An arginine projects from a helix of the target, an HTH marR-type domain-containing protein, between a leucine-rich helical face and a cluster of loop residues. Its charged tip can form hydrogen bonds and salt bridges, while its long stem offers a surface for packing.

The target sequence: MPNPSAAGSAADVPPVDLETSAGESDHEALRLWLRLLTCTTLIEGDIRSRLRQEFAVTLPRFDLMSQLDRHPEGLKMGELSRRMMVTGGNVTGITDQLQQEGLVTREALPTDRRAFLIRLTPAGREAFSRMARAHESWVEQLFAGLAETDRRTLFRVLGRLKTSLTTT

The starting minibinder, 72 residues long: MSEFDRFVAEAFRLLADWKDAQNEAFGEDDMRDDRRAKNALKSHLRRGALESSNPDIRGFAAEYHEQLWGPV

Computed backbone of the complex, before any changes:
Amino acid sequence: MPNPSAAGSAADVPPVDLETSAGESDHEALRLWLRLLTCTTLIEGDIRSRLRQEFAVTLPRFDLMSQLDRHPEGLKMGELSRRMMVTGGNVTGITDQLQQEGLVTREALPTDRRAFLIRLTPAGREAFSRMARAHESWVEQLFAGLAETDRRTLFRVLGRLKTSLTTT
Amino acid sequence: MSEFDRFVAEAFRLLADWKDAQNEAFGEDDMRDDRRAKNALKSHLRRGALESSNPDIRGFAAEYHEQLWGPV
């Protein structure tokens, strides 16, 4: 038998094995995950760039203000941190900067003076509203490359996936 | 743990580093950190696609790089 160590790989290349070529389907789920991950990376990158260019703010700062806008009653720091959509943000540092700028307040709870609620001020809500309107427009533009039927299908299929991941 | 699994795990660790750099950016020096973290992931994928003897690594790395930045 010829020794394969002779590096005569060209002589050892039989007809293409279509079953071996189809072996890439063994990574089908990983490829799907990569497609989702790449789309979110590209979408977030575009949004980050536009926030920086138009408002001089980071995505975690926008996210933090959006959480406070959705909870006008206020959020404790721990709750705010848990609700953040993006990871790795310096929630305390962002909150401190926003307070220094007059965009949020910290108010003691009536029932526990050691606990504080963080809220948007009127100025903070106004600043967030401008960013939120722009953000909505950017998101619409990002999905405009898909036909309406494709967007509906994507929303429905992702909804089924979400349900699958959250049930037993 | 297979060579493929280690390659994939490292790619995802580098992605996490890149997202962290982007999320901590408050100043102009932060854009250098963002680019550095991005390039670490890109280089990892290019090495896998161009230099690995493992066909699963080559396929994964080429596919991921192509989706983000085009062909290697």

All structures and binding effects here came from computation, not measurement. In the starting model, binder helices 1 and 3 lay along the target from H27 to T41, and the end of helix 1 met that arginine, R48. Each variant was compared with its parent sequence, the best design up to that point.

## Positions 23 and 60

The first variant changed N to M at position 23 and F to S at position 60. In helix 1, binder N23 had touched target P60 and hydrogen-bonded to R48 and the T87 backbone. In helix 3, F60 had covered target L30 and L34.

The pair made for a far worse predicted binder, with no reliable pose. Losing either the hydrogen bonds or the hydrophobic cover could have been responsible.

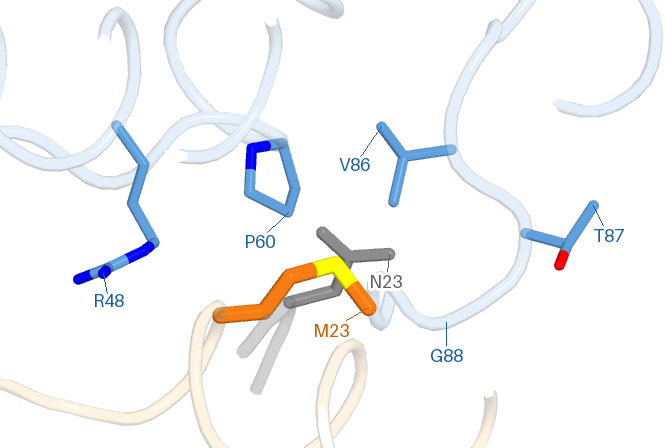
N to M at position 23, with the old side chain gray, the new one orange, and target residues including R48, P60 and T87 blue. Dashes in these pictures mark polar contacts in a single prediction; the text goes by what most predictions agree on, which may be fewer bonds.

## Positions 12 and 67

Next came F to W at position 12 and Q to Y at position 67. Binder F12, in helix 1, had nestled among target L30, W33, L34 and L37, while Q67, in helix 3, had hydrogen-bonded to target R35 and T38.

This variant was predicted to bind less tightly than the parent sequence. Its placement was uncertain, so crowding by the larger rings remained only a possibility.

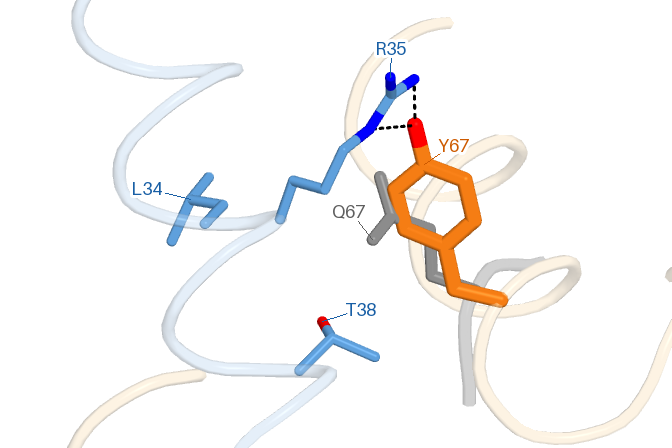
Q to Y at position 67, near target L34, R35 and T38.

## Positions 22 and 24

Helix 1 received Q to A at position 22 and E to R at position 24. Binder Q22 had leaned on target R48 and hydrogen-bonded to it, while E24 had grazed target G88 and G89.

With both in place, the modelled target was engaged far better, and the mutations were carried forward. In a shifted pose, A22 rested against target R48, R24 skimmed target G88, and binder E63 switched its salt bridge from target R35 to R31. Alanine may have allowed a closer fit, although neither mutation was tested alone.

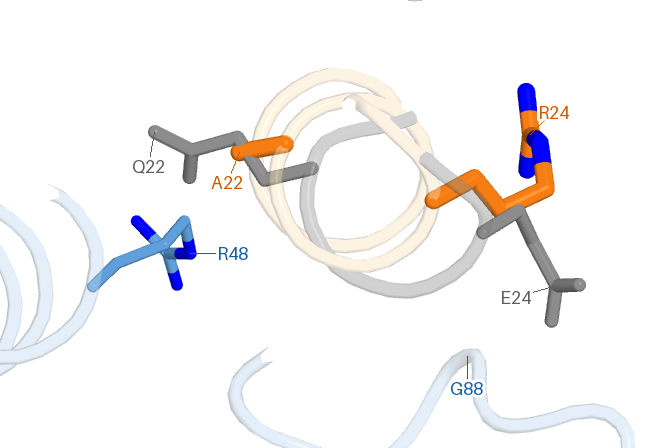
Q to A at position 22 and E to R at position 24, near target R48 and G88, with the old binder overlaid on the new pose.

## Position 22

A to E at position 22 put an acid where alanine had rested on target R48.

The mutation made for a far worse predicted binder. The glutamate did form a salt bridge with R48, but the binder moved and its F4 left target H27 and L30. Accommodating the longer side chain apparently cost packing elsewhere.

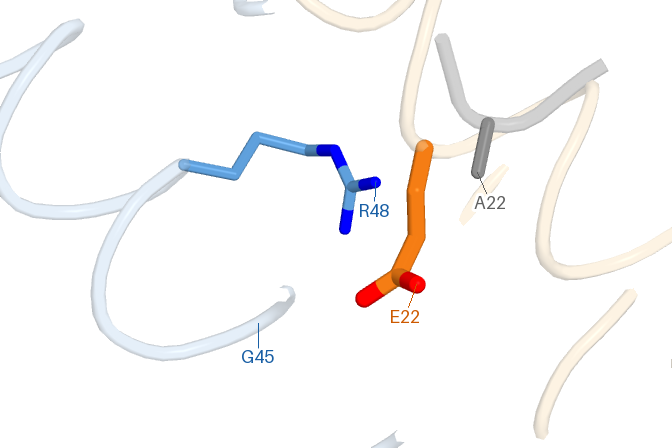
A to E at position 22, beside target G45 and R48.

## Positions 4 and 22

F to T at position 4 accompanied A to W at position 22. In helix 1, F4 had covered target H27 and L30, and A22 had met target R48.

Predicted binding was much weaker than for the parent sequence. T4 held no lasting contact, while W22 spread over target T41, E44, G45 and R48 in an altered pose. The lost ring, the added bulk or both may have hurt.

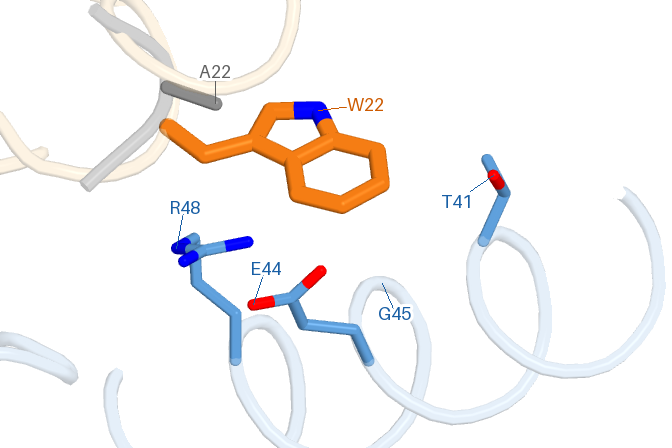
A to W at position 22, with target T41, E44, G45 and R48.

## Positions 64 and 67

Helix 3 received Y to K at position 64 and Q to T at position 67. Binder Y64 had lain against target L34, and Q67 had hydrogen-bonded to target T38.

The target was engaged far worse in the prediction, and no dependable pose emerged. Lysine plausibly suited the leucine surface poorly, and threonine may have lacked reach.

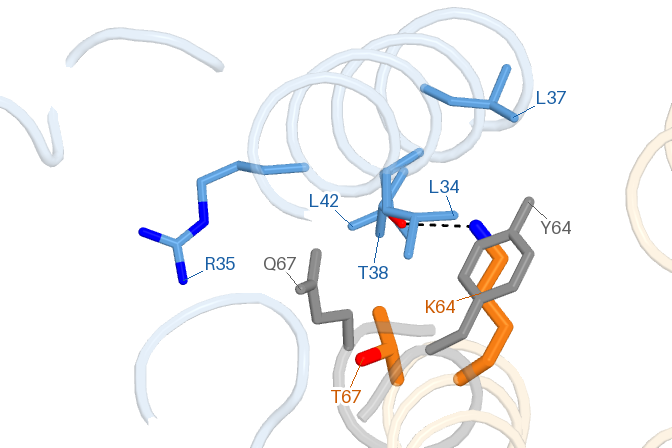
Y to K at position 64 and Q to T at position 67, near target L34, R35 and T38.

## Positions 64 and 68

Y to I at position 64 was paired with L to Q at position 68. The tyrosine had touched target L34, and the leucine target T38 and T41.

These mutations made for a much poorer predicted binder, which could not be placed with confidence. Both reduced the nonpolar surface of helix 3, a possible explanation.

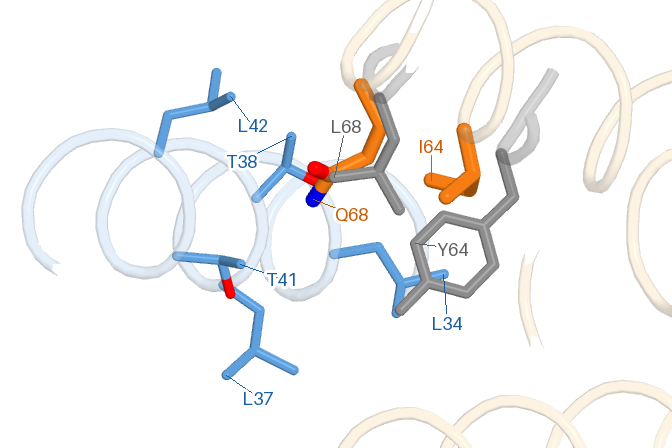
Y to I at position 64 and L to Q at position 68, near target L34, T38 and T41.

## Position 23

N to Y at position 23 replaced the asparagine that had linked target R48 and the T87 backbone.

The variant was predicted to bind far less tightly. The tyrosine reached target L59, P60 and V86 and hydrogen-bonded to target D63, but the pose moved and binder K19 lost its salt bridge to target E44. The new contacts apparently could not replace the compact polar network.

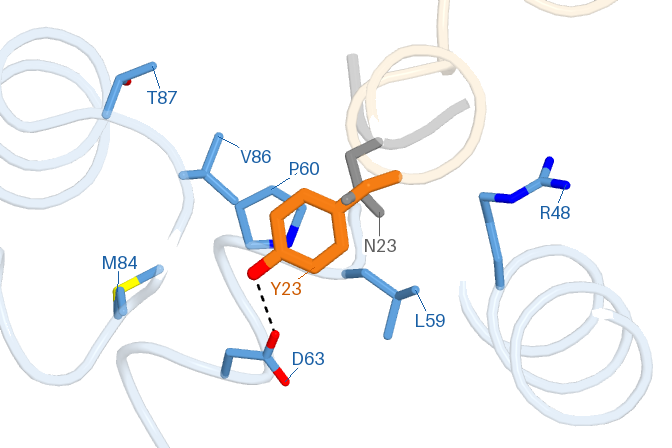
N to Y at position 23, among target R48, L59, P60, D63 and V86.

## Position 63

E to D at position 63 shortened the helix 3 acid that had paired with target R31.

The modelled target was engaged about as well as before, and the parent sequence stayed. The salt bridge survived a shift in pose, suggesting that either length could serve.

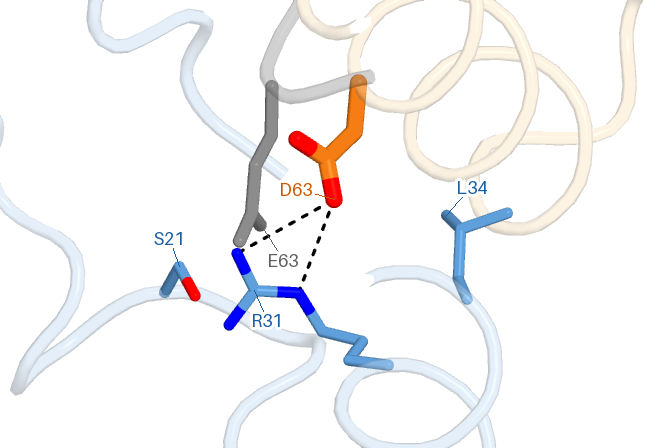
E to D at position 63, near target S21, R31 and L34.

## Position 26

F to L at position 26 altered the loop after binder helix 1, where the ring had touched target A56 and T58.

The mutation made for a better predicted binder and was kept. As the pose adjusted, leucine retained both contacts and added target R52 and V57. Its smaller, branched shape probably fitted this surface better than a flat ring.

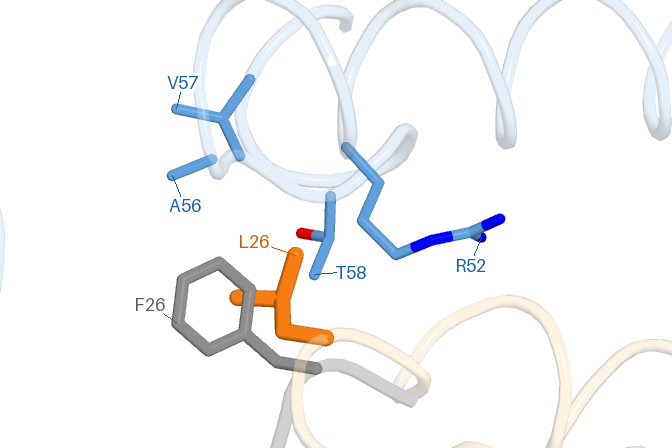
F to L at position 26, with target R52, A56, V57 and T58.

## Positions 25 and 26

The same loop received A to G at position 25 and L to E at position 26. Binder A25 had brushed target R52, and L26 had sat against target R52 and A56 through T58.

Predicted binding was weaker than for the parent sequence. E26 kept only target R52, and G25 scarcely reached target T58. Lost hydrophobic packing was a likely cause, though glycine may also have loosened the loop.

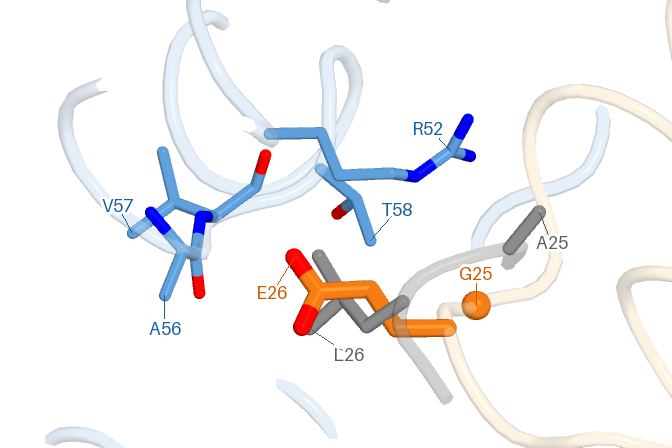
A to G at position 25 and L to E at position 26, near target R52, A56, V57 and T58.

## Positions 24 and 31

R to A at position 24 came with M to W at position 31. Binder R24 had only skimmed target T58, while M31, in helix 2, had leaned on target R52.

With these in place, the modelled target was engaged less well. A24 remained peripheral and W31 hardly met R52, suggesting that flexible methionine followed the arginine better than a rigid ring.

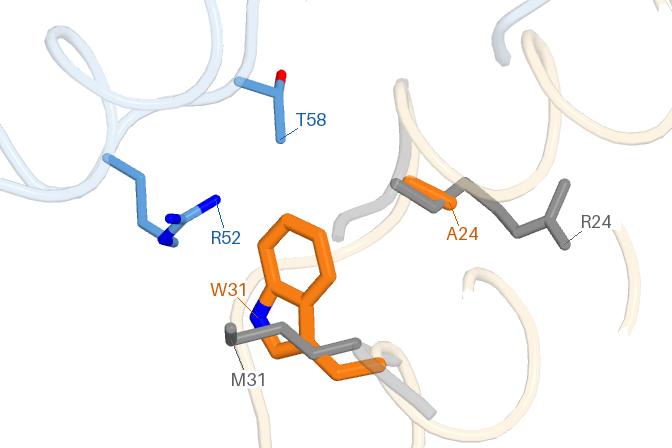
R to A at position 24 and M to W at position 31, near target R52 and T58.

## Positions 15 and 68

This variant changed L to H at position 15, in helix 1, and L to M at position 68. The leucines had contacted target L37 and T38, respectively.

The pair made for a better predicted binder, and both were carried forward. H15 kept target L37 and added a hydrogen bond to T41, while M68 spanned target T38, T41 and L42. Either a polar partner for the threonine or methionine's longer reach could have supplied the gain.

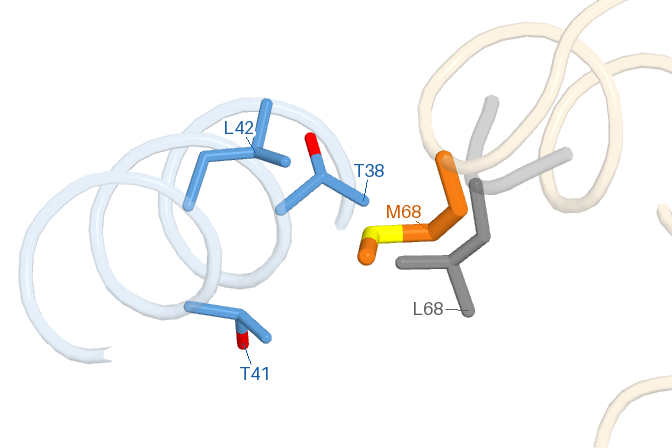
L to M at position 68, with target T38, T41 and L42.

## Position 12

F to D at position 12 replaced the ring seated among target L30, W33 and L37.

The variant was predicted to bind far less tightly. Aspartate found no stable partner, and binder F4 and V8 lost their hold on target L30 as the pose moved. A short, charged side chain was presumably unable to cover this hydrophobic patch.

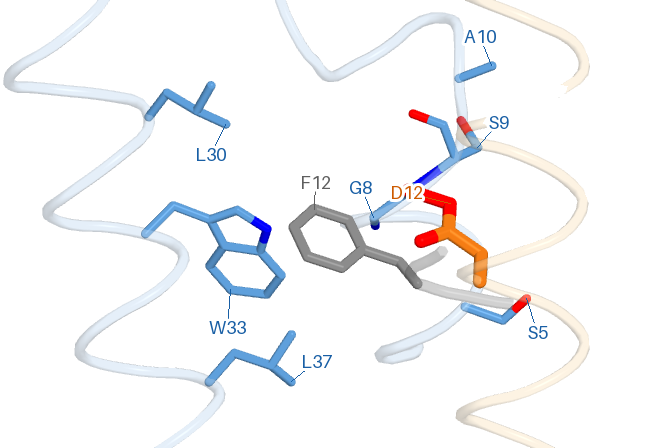
F to D at position 12, near target L30, W33 and L37.

## Positions 12 and 25

F to Y at position 12 was combined with A to Y at position 25. Binder F12 had occupied that same patch, and A25 had grazed target R52.

Modelled engagement was about equal, and neither mutation was kept. Y12 hydrogen-bonded to target W33 and Y25 lay against target R52, but binder F4 and V8 again lost their contacts. Gains and losses may have cancelled.

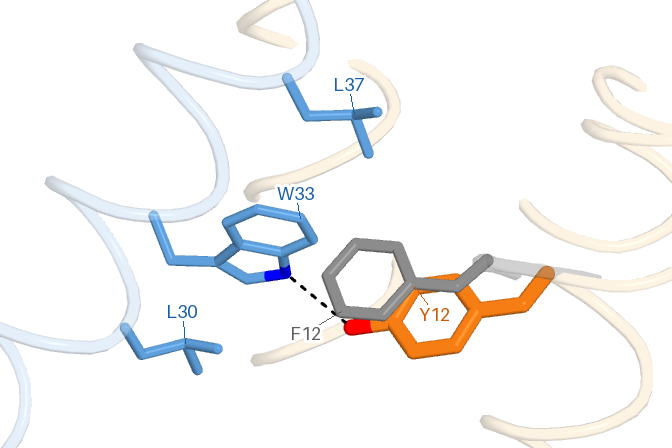
F to Y at position 12, near target L30, W33 and L37.

## Positions 23 and 67

N to D at position 23 and Q to L at position 67 replaced two amides. N23 had hydrogen-bonded to target R48 and T87, and Q67 to target R35 and T38.

The pair left predicted binding essentially unchanged and was not retained. D23 formed a salt bridge with target R48, and L67 lay along target L34, R35 and T38, while binder K19 lost target E44. Charge pairing and packing perhaps offset the lost bonds.

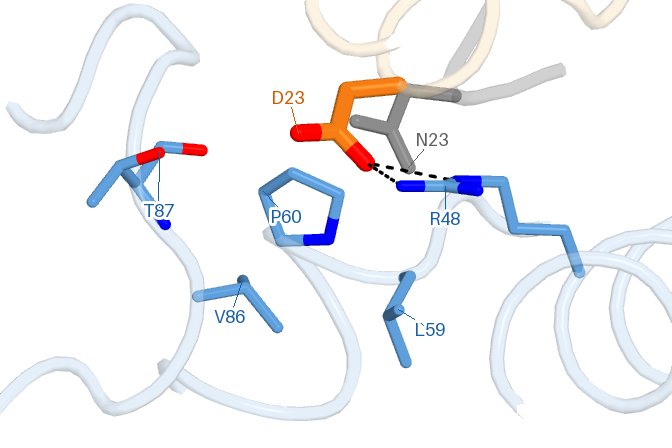
N to D at position 23, near target R48, P60 and T87.

## Position 53

S to T at position 53 changed a binder loop residue with no persistent target contact.

The variant was predicted to bind about as tightly as the parent sequence, which stayed. Threonine likewise made no lasting contact, probably explaining the indifference.

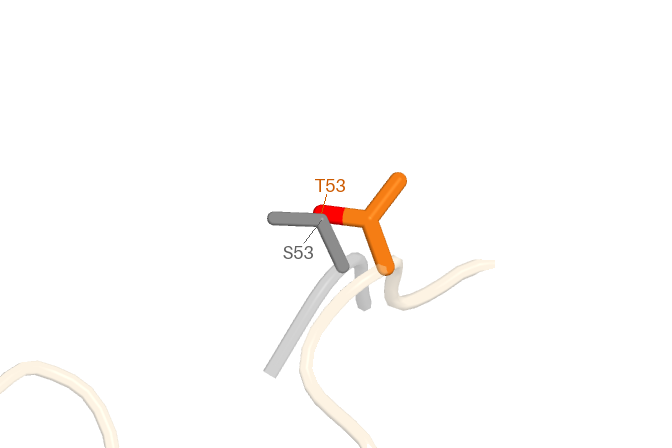
S to T at position 53, with no target residue close enough to draw.

## Positions 4 and 18

Helix 1 received F to H at position 4 and W to Q at position 18. F4 had covered target H27 and L30, and W18 had rested on target T41.

The modelled target was engaged far worse. Both replacements only brushed those partners, and binder M68 lost target L42. Smaller, more polar side chains likely buried less surface, though their effects were not separated.

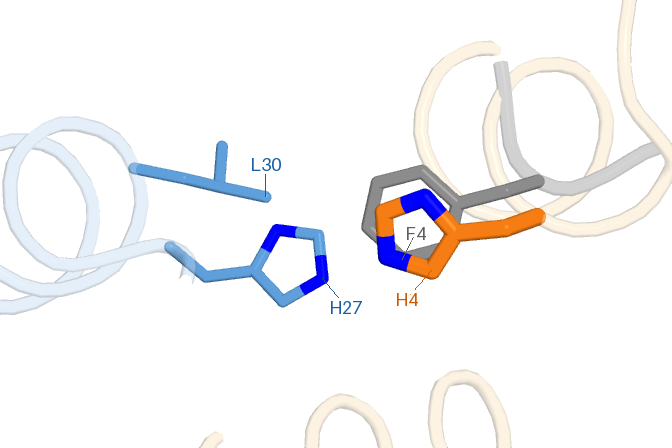
F to H at position 4, near target H27 and L30.

## What the target favored

The best design overall: MSEFDRFVAEAFRLHADWKDAANRALGEDDMRDDRRAKNALKSHLRRGALESSNPDIRGFAAEYHEQMWGPV

It carried H15, A22, R24, L26 and M68, had a confidently modelled interface, and was predicted to bind far better than the start.

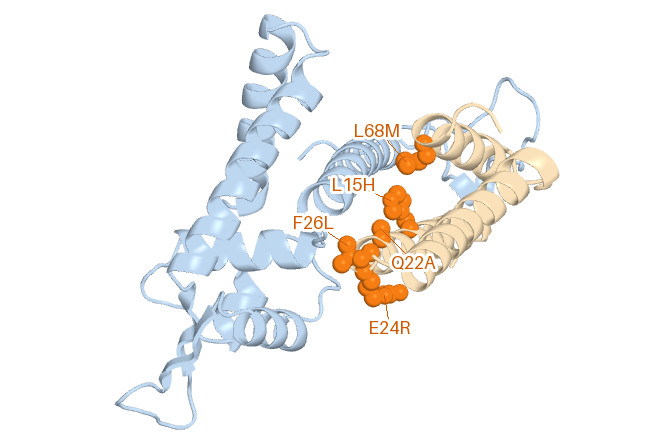
The final complex, with the target pale blue, the binder pale orange and side chains differing from the start as orange spheres.

The predictions favored aromatic cover for the target's leucine-rich face, supplied by binder F4, F12, F60 and Y64, with the clearest evidence at position 12. Around target T38 to L42, they favored binder H15 and M68 as a pair, alongside W18. Beside target R48, they preferred a small residue at binder position 22 and a short polar one at 23. Near target R52, leucine at 26 and methionine at 31 provided nonpolar packing.

Binder K19 paired with target E44, and either acid at binder position 63 paired with target R31. Position 67 held glutamine, with leucine tolerated in one paired variant. The predictions argued against charge on the hydrophobic contacts, small polar replacements for the aromatic rings, and bulk at positions 22 and 23, even when it brought a new salt bridge or hydrogen bond.